# Mutating an antibody Fv against a PadR-like regulator

The starting design was an antibody Fv set against a bacterial PadR-like transcriptional regulator.

Target: MTTARKDTDFLNGVPELLLLRLLARQPMHGYDLVQGIRLTTGGVLAFGEGSVYPVLHRLEAEGLVAGTREAVGGRTRVVYRIRPLGRKRLAAATSRWEQVAAAVAAALNGGGHAEPELG

Starting design: VH: EVQLVQSGAEVKKPGSSVKVSCKASGGSFSYRNFSWVRQAPGQGLEWMGVIFPNFGVENYAQKFQGRVTITADESTSTAYMELSSLRSEDTAVYYCARGEDLLGILDSWGQGTLVTVSS VL: NFMLTQPHSVSESPGKTVTISCTRSSGSDHFDYIQWYQQRPGSAPTTVIYEDNYRPSGVPDRFSGSIDSSSNSASLTISGLKTEDEADYYCQSLLRSKFQIVFGGGTKLTVL

In silico complex, binder last:
Amino acid sequence: MTTARKDTDFLNGVPELLLLRLLARQPMHGYDLVQGIRLTTGGVLAFGEGSVYPVLHRLEAEGLVAGTREAVGGRTRVVYRIRPLGRKRLAAATSRWEQVAAAVAAALNGGGHAEPELG
Amino acid sequence: EVQLVQSGAEVKKPGSSVKVSCKASGGSFSYRNFSWVRQAPGQGLEWMGVIFPNFGVENYAQKFQGRVTITADESTSTAYMELSSLRSEDTAVYYCARGEDLLGILDSWGQGTLVTVSS
Amino acid sequence: NFMLTQPHSVSESPGKTVTISCTRSSGSDHFDYIQWYQQRPGSAPTTVIYEDNYRPSGVPDRFSGSIDSSSNSASLTISGLKTEDEADYYCQSLLRSKFQIVFGGGTKLTVL
């Protein structure tokens, strides 16, 4: 199951978005990625290894990230790096998320004026 | 090899603030995290907080929340710790320490900076 | 939140073996990796064990670390004690849920 469903992935794609964001900043092994989500969201979002690794494997199968075995801190671990296609996916997904977030915020404010969509 | 060089000893009056610097050389600054750890005379090590410069995230020990500010300047590869509202019990050696990952491992330590708080 | 408890002091003769314990207080959080630091008088700490049982380059193999999950504890073992091993030793772990680095109270090792 390697086919991405972009609209569905966006709505259910919070782990994917966050993993791509973290890897856009630096290469990281899977254990650090689990902790990185918790750290960068101030503890609001926490996904276990059982949720994170399947997403990483899907991203790798789609060519968005690459994992290689490397020595890290005296252990051999799989270090993930974002690929150019992954940066492109991140940029698009981030833009779409920002549009959705603004729209939801406008709706919660009692239907005040909406900002222009770039769409 | 990474070297962490801290600013020199300081003598401060109660109620004032102190800012200690920690310059890293010999390695990537942005892919690392920097903790501040203090040690009062004859006492043990006490963690104060951390900065993750690449993620732009700081996290503090509860005891110091509201009095400590940890910052970083990537252009000079320097981390800073500022402690405000100083009291005599803040007299201690203040260490910076570097971590390579998000596992909480401190692999390099600065030489320490003695801060003496007296009237 | 949890605490790491170490004996205040231990002593042993040159050539012998000493074990310094580090016990986590009861809590709901995961017991994560343990690091051990050595601090000689007047000096900054240095890392002698990380990730429970790994040694940084330059640390002699007479330093070893271990974990006992049944007692929720870790140990630093130093064999073939030398007078240069006389120092304070600190264990350290991470409270992952809040990213809080926790140190033990420290153990003064005297080599008689």

All structures and outcomes here were computed, so each verdict reflects a prediction rather than a measured affinity. Numbering is sequential along each chain.

Heavy Phe55 in CDR-H2 sat among target Leu22, Arg25, Gln26, Met28 and Thr40. In CDR-H3, heavy Leu102 and Leu103 lay along the target helix carrying Tyr31, Asp32 and Gln35. Light Tyr50 reached the target's Gly73–Gly74 loop, and light Glu51 formed salt bridges with target Arg75 and Arg77.

## Mutant 1: heavy Leu102 to Ile, light Tyr50 to Phe

For this double mutant, predicted binding deteriorated sharply. Heavy Leu102 had rested against target Asp32 and Gln35, and light Tyr50 had hydrogen-bonded to the backbone of target Gly73 and Gly74. Phe lacks the Tyr hydroxyl, but no reliable pose emerged, and neither mutation could be blamed alone.

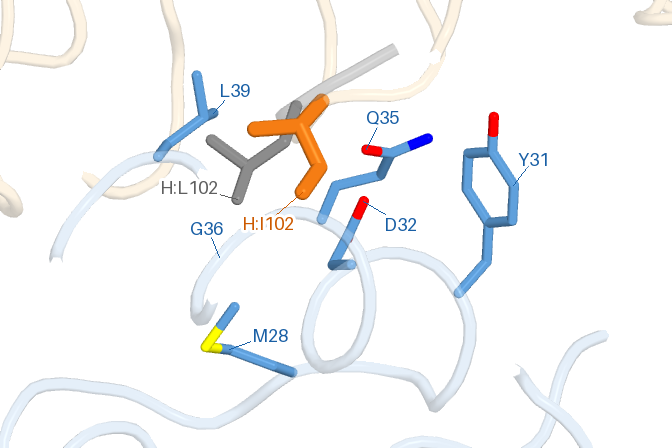
Heavy Leu102 to Ile, with the old side chain gray, the new one orange, and target residues including Asp32 and Gln35 blue. These views use one predicted model apiece and draw its polar contacts as dashes; the discussion ignores those that don't recur across predictions.

## Mutant 2: heavy Leu102 to Ile, light Ile34 to Val, light Tyr50 to Phe

According to the prediction, this mutant bound far worse than the starting design. Light Ile34 had made no consistent target contact, and shortening it did not rescue the other mutations. Placement was again uncertain.

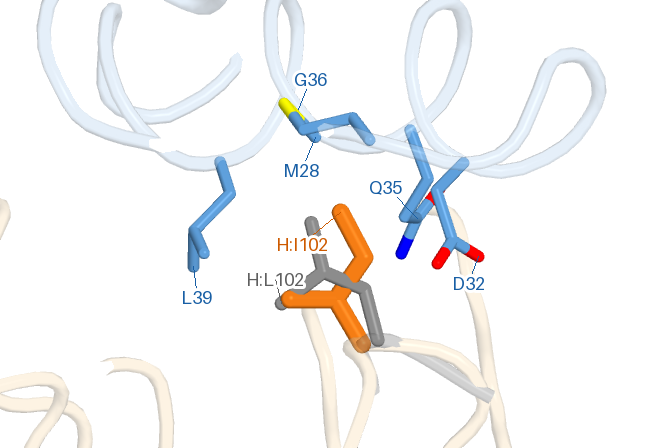
Heavy Leu102 to Ile beside target Asp32, Gln35 and Leu39.

## Mutant 3: heavy Asn54 to Ser, light Tyr50 to Lys

Predicted affinity following these mutations turned out higher. The smaller heavy Ser54 kept hydrogen bonds to target Gln26 and the Arg25 backbone, but gave up Asn's other contacts with Arg25. Light Lys50 bonded to the backbone of target Gly73, though not Gly74, and light Tyr33 left target Arg75. These lost contacts did not explain the gain. The mutant became the working design.

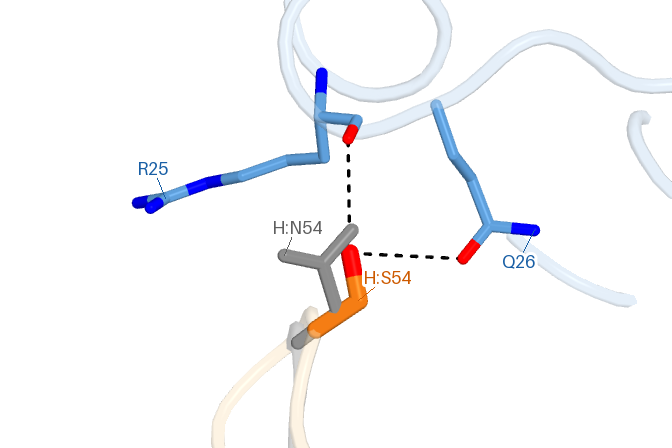
Heavy Asn54 to Ser beside target Arg25 and Gln26.

## Mutant 4: heavy Gly56 to Arg, heavy Asp101 to Ser, light Tyr33 to His

For this triple mutant, modelled binding improved. Heavy Asp101 had placed a negative charge near target Asp32, which neutral Ser only grazed. Relief of repulsion was a plausible cause, though it was not isolated. Heavy Arg56 introduced a like charge near target Arg25, and light position 33 had no lasting contact before or after. Light Lys50 lost its bond to target Gly73, while light Tyr54 settled against that residue. All three mutations were carried forward.

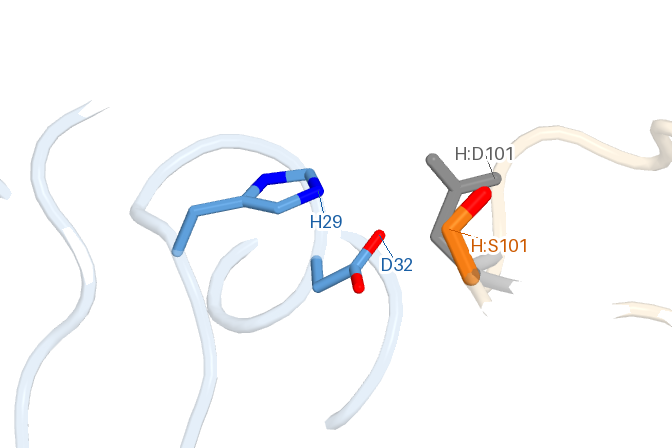
Heavy Asp101 to Ser near target His29 and Asp32.

## Mutant 5: heavy Leu102 to Ile, light Ser97 to Thr

This mutant was predicted to bind worse than the working design. Heavy Ile102 kept the backbone hydrogen bond to target Asp32 but exchanged contact with Met28 for Leu39. Light position 97 only brushed target Arg38 as either Ser or Thr. Neither mutation was kept.

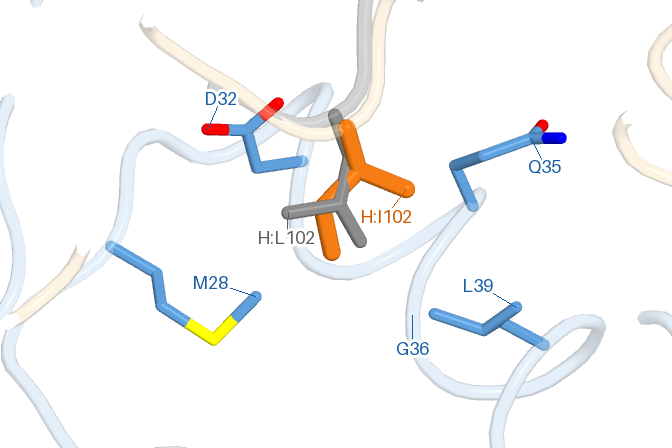
Heavy Leu102 to Ile among target Met28, Asp32 and Leu39.

## Mutant 6: heavy Leu102 to Ile

Computed affinity with heavy Ile102 alone came out lower, so Leu stayed. Ile still touched target Asp32 and Gln35 but lost Met28 and the backbone hydrogen bond to Asp32. Ile branches closer to the main chain than Leu does, which may have made it a poorer fit against the helix.

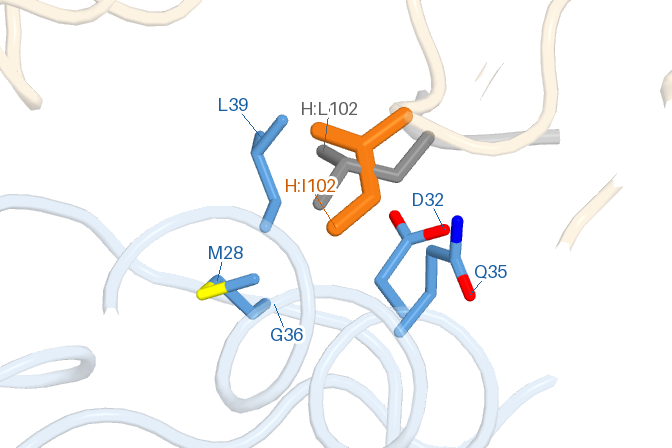
Heavy Leu102 to Ile with target Met28, Asp32 and Gln35.

## Mutant 7: heavy Leu102 to Arg, light Tyr54 to Ser

For this pair, predicted binding deteriorated greatly, and both mutations were dropped. Heavy Arg102 put a long, charged side chain where Leu had fitted against target Met28, Asp32 and Gln35. Light Ser54 removed a ring that had covered target Gly73 and Gly74. Either could have disrupted packing, but there was no dependable pose to check.

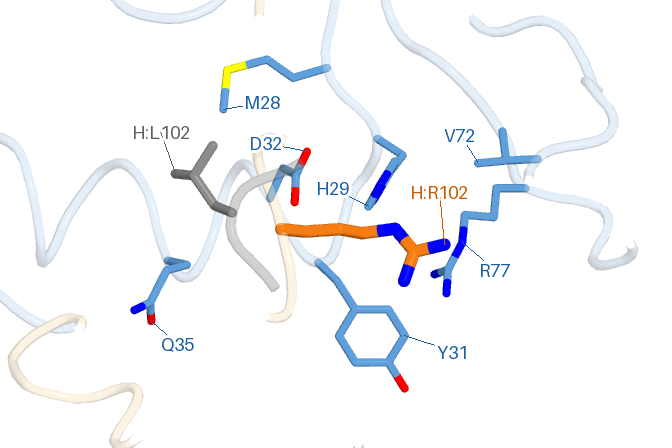
Heavy Leu102 to Arg, overlaid on the earlier pose, near target Tyr31, Asp32 and Arg77.

## Mutant 8: heavy Phe55 to Glu, light Glu51 to Gln, light Phe99 to Asn

According to the prediction, this mutant bound far worse than the working design, and it was discarded. It lacked the heavy Phe55 ring beside target Leu22 and Met28, the light Glu51 charge facing target Arg75 and Arg77, and the light Phe99 ring on target Leu39. The complex could not be modelled convincingly, and any of these losses may have contributed.

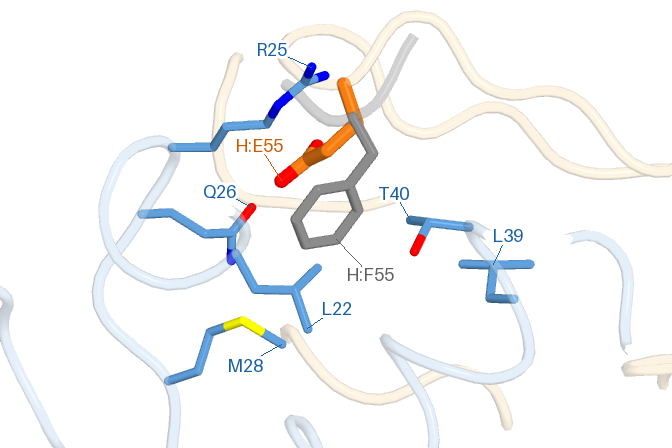
Heavy Phe55 to Glu, overlaid on the earlier pose, among target Leu22, Arg25, Met28 and Thr40.

## Mutant 9: heavy Phe52 to Tyr

Predicted affinity with heavy Tyr52 turned out higher. Both rings lay against target Leu39, and the new hydroxyl had no evident target partner. Elsewhere, heavy Leu102 reached target Leu39, light Phe99 reached target Arg38, and the backbone hydrogen bond of light Arg96 moved from target Gln35 to Arg38. The benefit may therefore have come from a small resettling along the helix. Tyr52 joined the working design.

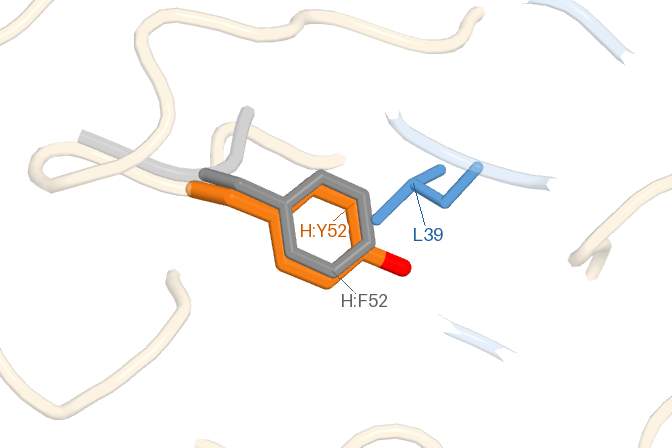
Heavy Phe52 to Tyr beside target Leu39.

## Mutant 10: heavy Tyr52 to Gln, heavy Leu103 to Ile, light Phe99 to Tyr

For this combination, computed binding deteriorated steeply. Gln removed the heavy Tyr52 ring from target Leu39, and Ile reshaped the heavy side chain that had met target Tyr31. Light Tyr99 added a hydroxyl where Phe had contacted target Gln35, Arg38 and Leu39. No trustworthy pose resulted, the effects could not be separated, and nothing was retained.

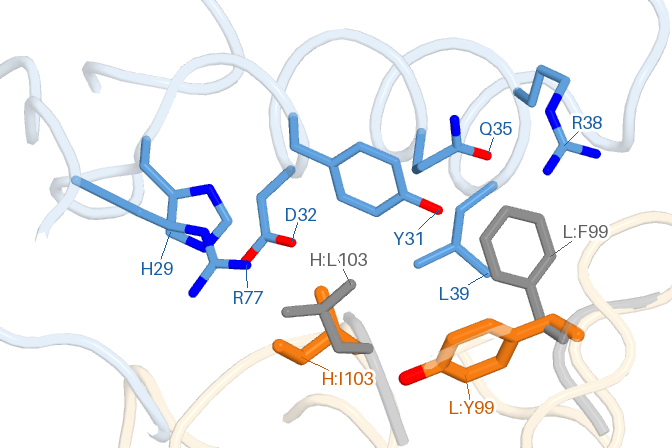
Light Phe99 to Tyr and heavy Leu103 to Ile, overlaid on the earlier pose, near target Tyr31, Gln35, Arg38 and Leu39.

## Mutant 11: heavy Leu102 to Ile, heavy Asp107 to Glu

The prediction had this mutant binding worse than the working design, which stood. Heavy Ile102 kept all of Leu's partners, heavy position 107 remained without a stable contact, and heavy Ser101 gained a hydrogen bond to target Asp32. The contacts did not account for the decline.

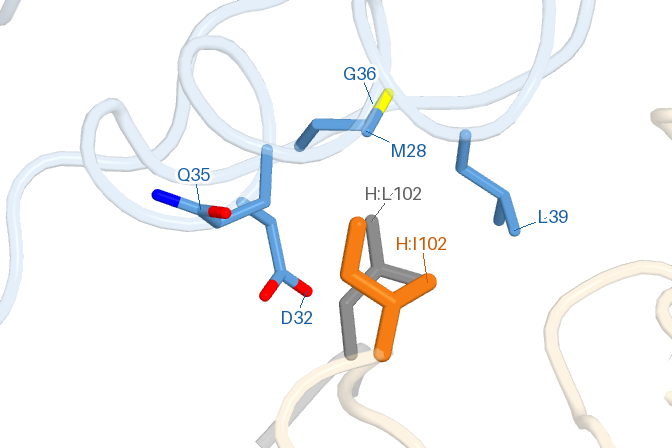
Heavy Leu102 to Ile against target Asp32, Gln35 and Leu39.

## Mutant 12: heavy Leu102 to Ile, heavy Asp107 to Glu, light Arg96 to Lys

Modelled affinity after these mutations was lower than the working design's. The heavy chain contacts matched those of the previous mutant. Light Lys96 kept the backbone hydrogen bond to target Arg38 but lost the bond to Tyr31. The set was not adopted.

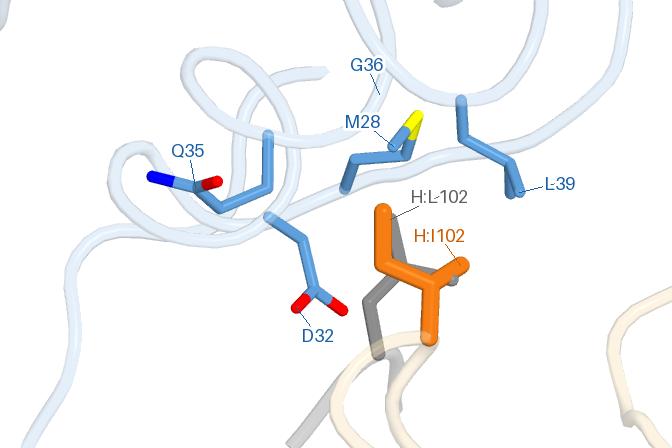
Heavy Leu102 to Ile near target Asp32, Gly36 and Leu39.

## Mutant 13: heavy Glu100 to Phe, heavy Leu102 to Ile, light Arg96 to Lys

For this mutant, predicted binding deteriorated. Heavy Phe100 traded a hydrogen bond to the target Gly73 backbone for packing against Val72 and Gly73. Heavy Ile102 kept Leu's partners, and light Lys96 again lost target Tyr31. Heavy Ser101, light Lys50 and light Tyr54 gained hydrogen bonds to target Asp32, Gly73 and Gly74, respectively. These were evidently not enough, and the working design stood.

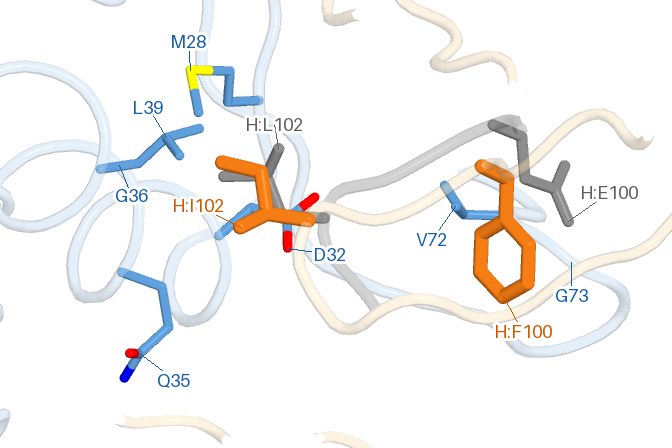
Heavy Leu102 to Ile and Glu100 to Phe with target Asp32, Gln35, Val72 and Gly73.

## Mutant 14: heavy Leu102 to Ile

According to the prediction, heavy Ile102 alone, now in the Tyr52 background, bound worse than the working design. It lost contact with target Gln35, although heavy Ser101 gained a bond to target Asp32. Because no single lost contact was common to the Ile mutants, a subtler mismatch of shape seemed likely. Leu was retained.

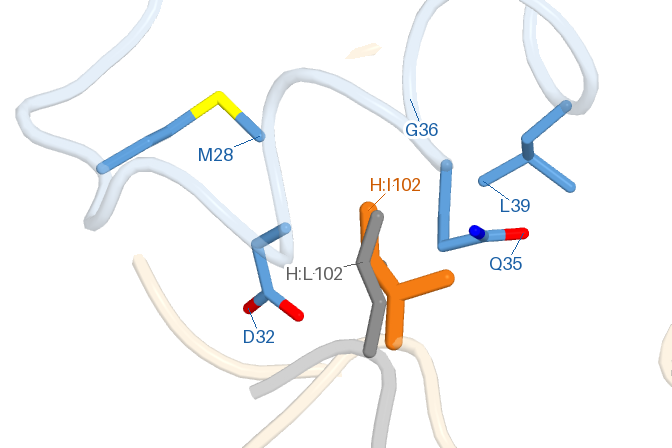
Heavy Leu102 to Ile alongside target Asp32, Gln35 and Leu39.

## Mutant 15: light Arg96 to Lys

Computed affinity with light Lys96 turned out essentially unchanged. The hydrogen bond to target Tyr31 disappeared, while the positive charge and the backbone bond to target Arg38 remained. The Tyr31 bond thus appeared dispensable, but without a gain, Arg stayed.

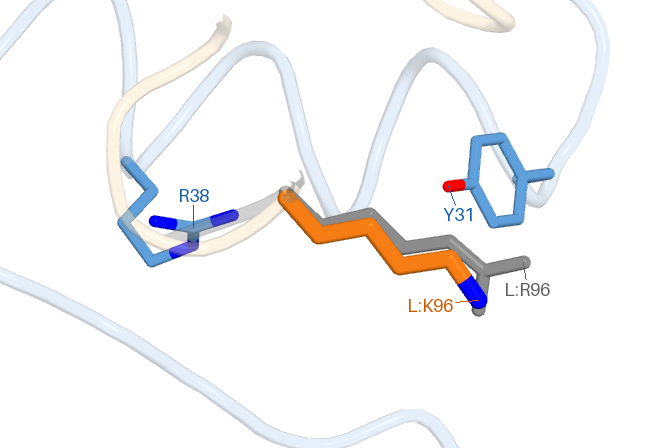
Light Arg96 to Lys beside target Tyr31 and Arg38.

## Mutant 16: heavy Asp107 to Glu, light Lys50 to Phe

For this double mutant, modelled binding deteriorated. Heavy Glu107, like Asp, made no persistent contact. Light Phe50 touched target Gly73 as Lys had, but light Tyr54 came away from target Gly74. A rigid, nonpolar ring may have suited this loop less well, although Phe50 was never tested alone. Both mutations were dropped.

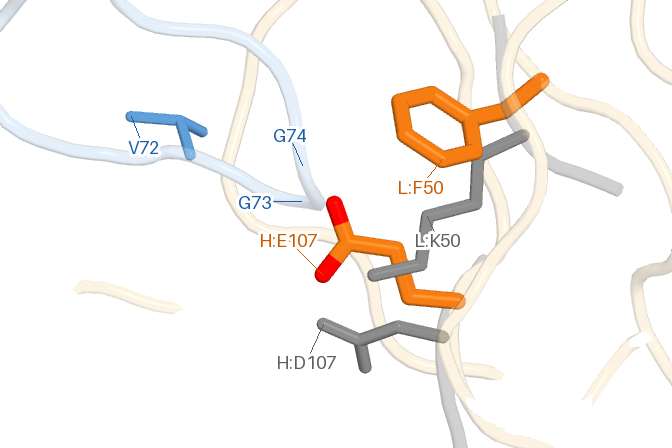
Light Lys50 to Phe and heavy Asp107 to Glu with target Val72, Gly73 and Gly74.

## Mutant 17: heavy Val57 to Ile

The heavy Ile57 mutant was predicted to bind about as well as the working design. Its larger side chain reached target Thr40 as well as Leu39, while light Arg96 lost its bond to target Tyr31. The extra packing brought no net benefit, and Val remained.

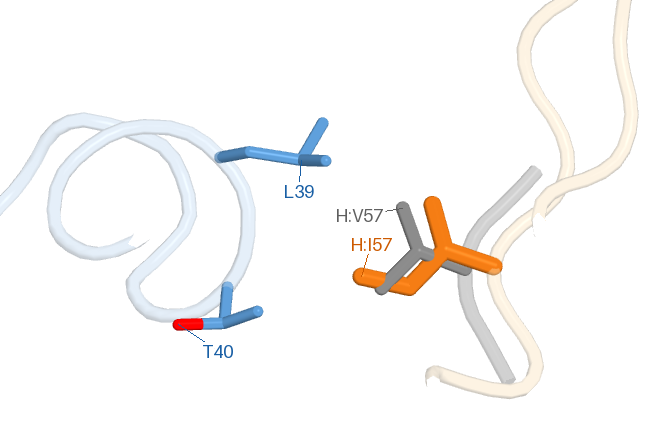
Heavy Val57 to Ile beside target Leu39 and Thr40.

## The final design and what the predictions favored

Mutant 9 was the best overall, with a confidently modelled interface and far better predicted binding than the start. It carried heavy Tyr52, Ser54, Arg56 and Ser101, with light His33 and Lys50.

Final design: VH: EVQLVQSGAEVKKPGSSVKVSCKASGGSFSYRNFSWVRQAPGQGLEWMGVIYPSFRVENYAQKFQGRVTITADESTSTAYMELSSLRSEDTAVYYCARGESLLGILDSWGQGTLVTVSS VL: NFMLTQPHSVSESPGKTVTISCTRSSGSDHFDHIQWYQQRPGSAPTTVIKEDNYRPSGVPDRFSGSIDSSSNSASLTISGLKTEDEADYYCQSLLRSKFQIVFGGGTKLTVL

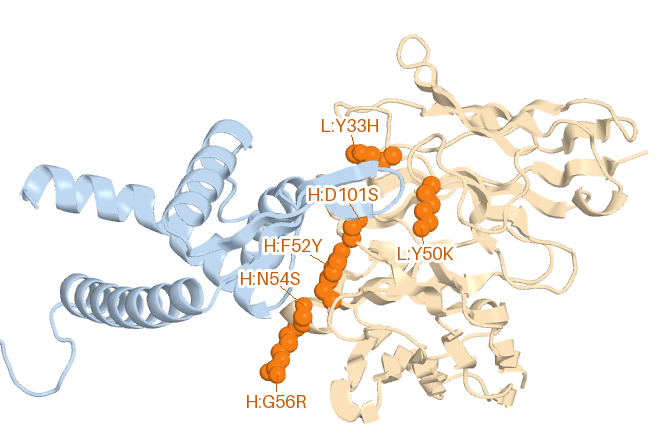
The final complex, with the target pale blue, the binder pale orange, and side chains that differ from the start as orange spheres.

The predictions favored aromatic and aliphatic side chains over the target's helical surface: heavy Phe55 by target Leu22 and Met28, heavy Leu103 on target Tyr31, and heavy Tyr52, heavy Leu102 and light Phe99 around target Leu39. Single mutations supported Tyr over Phe at heavy 52 and Leu over Ile at heavy 102. Heavy 57 accepted Val or Ile, and light 96 accepted Arg or Lys.

Around that core, the favored design had small, neutral, polar residues at heavy 54 and 101, light Lys50 and Tyr54 on the target's glycine loop, and acidic light Glu51 and Asp52 facing target Arg75, with Glu51 also reaching Arg77. These preferences were less certain, resting on combined mutations or on contacts alone.

The predictions argued against Ile at heavy 102 and, more tentatively, against Arg there, Phe at light 50, or an acid beside target Asp32. Combinations that stripped the ring from heavy 52, heavy 55, light 54 or light 99 were among the worst, and added contacts alone did not ensure better predicted binding.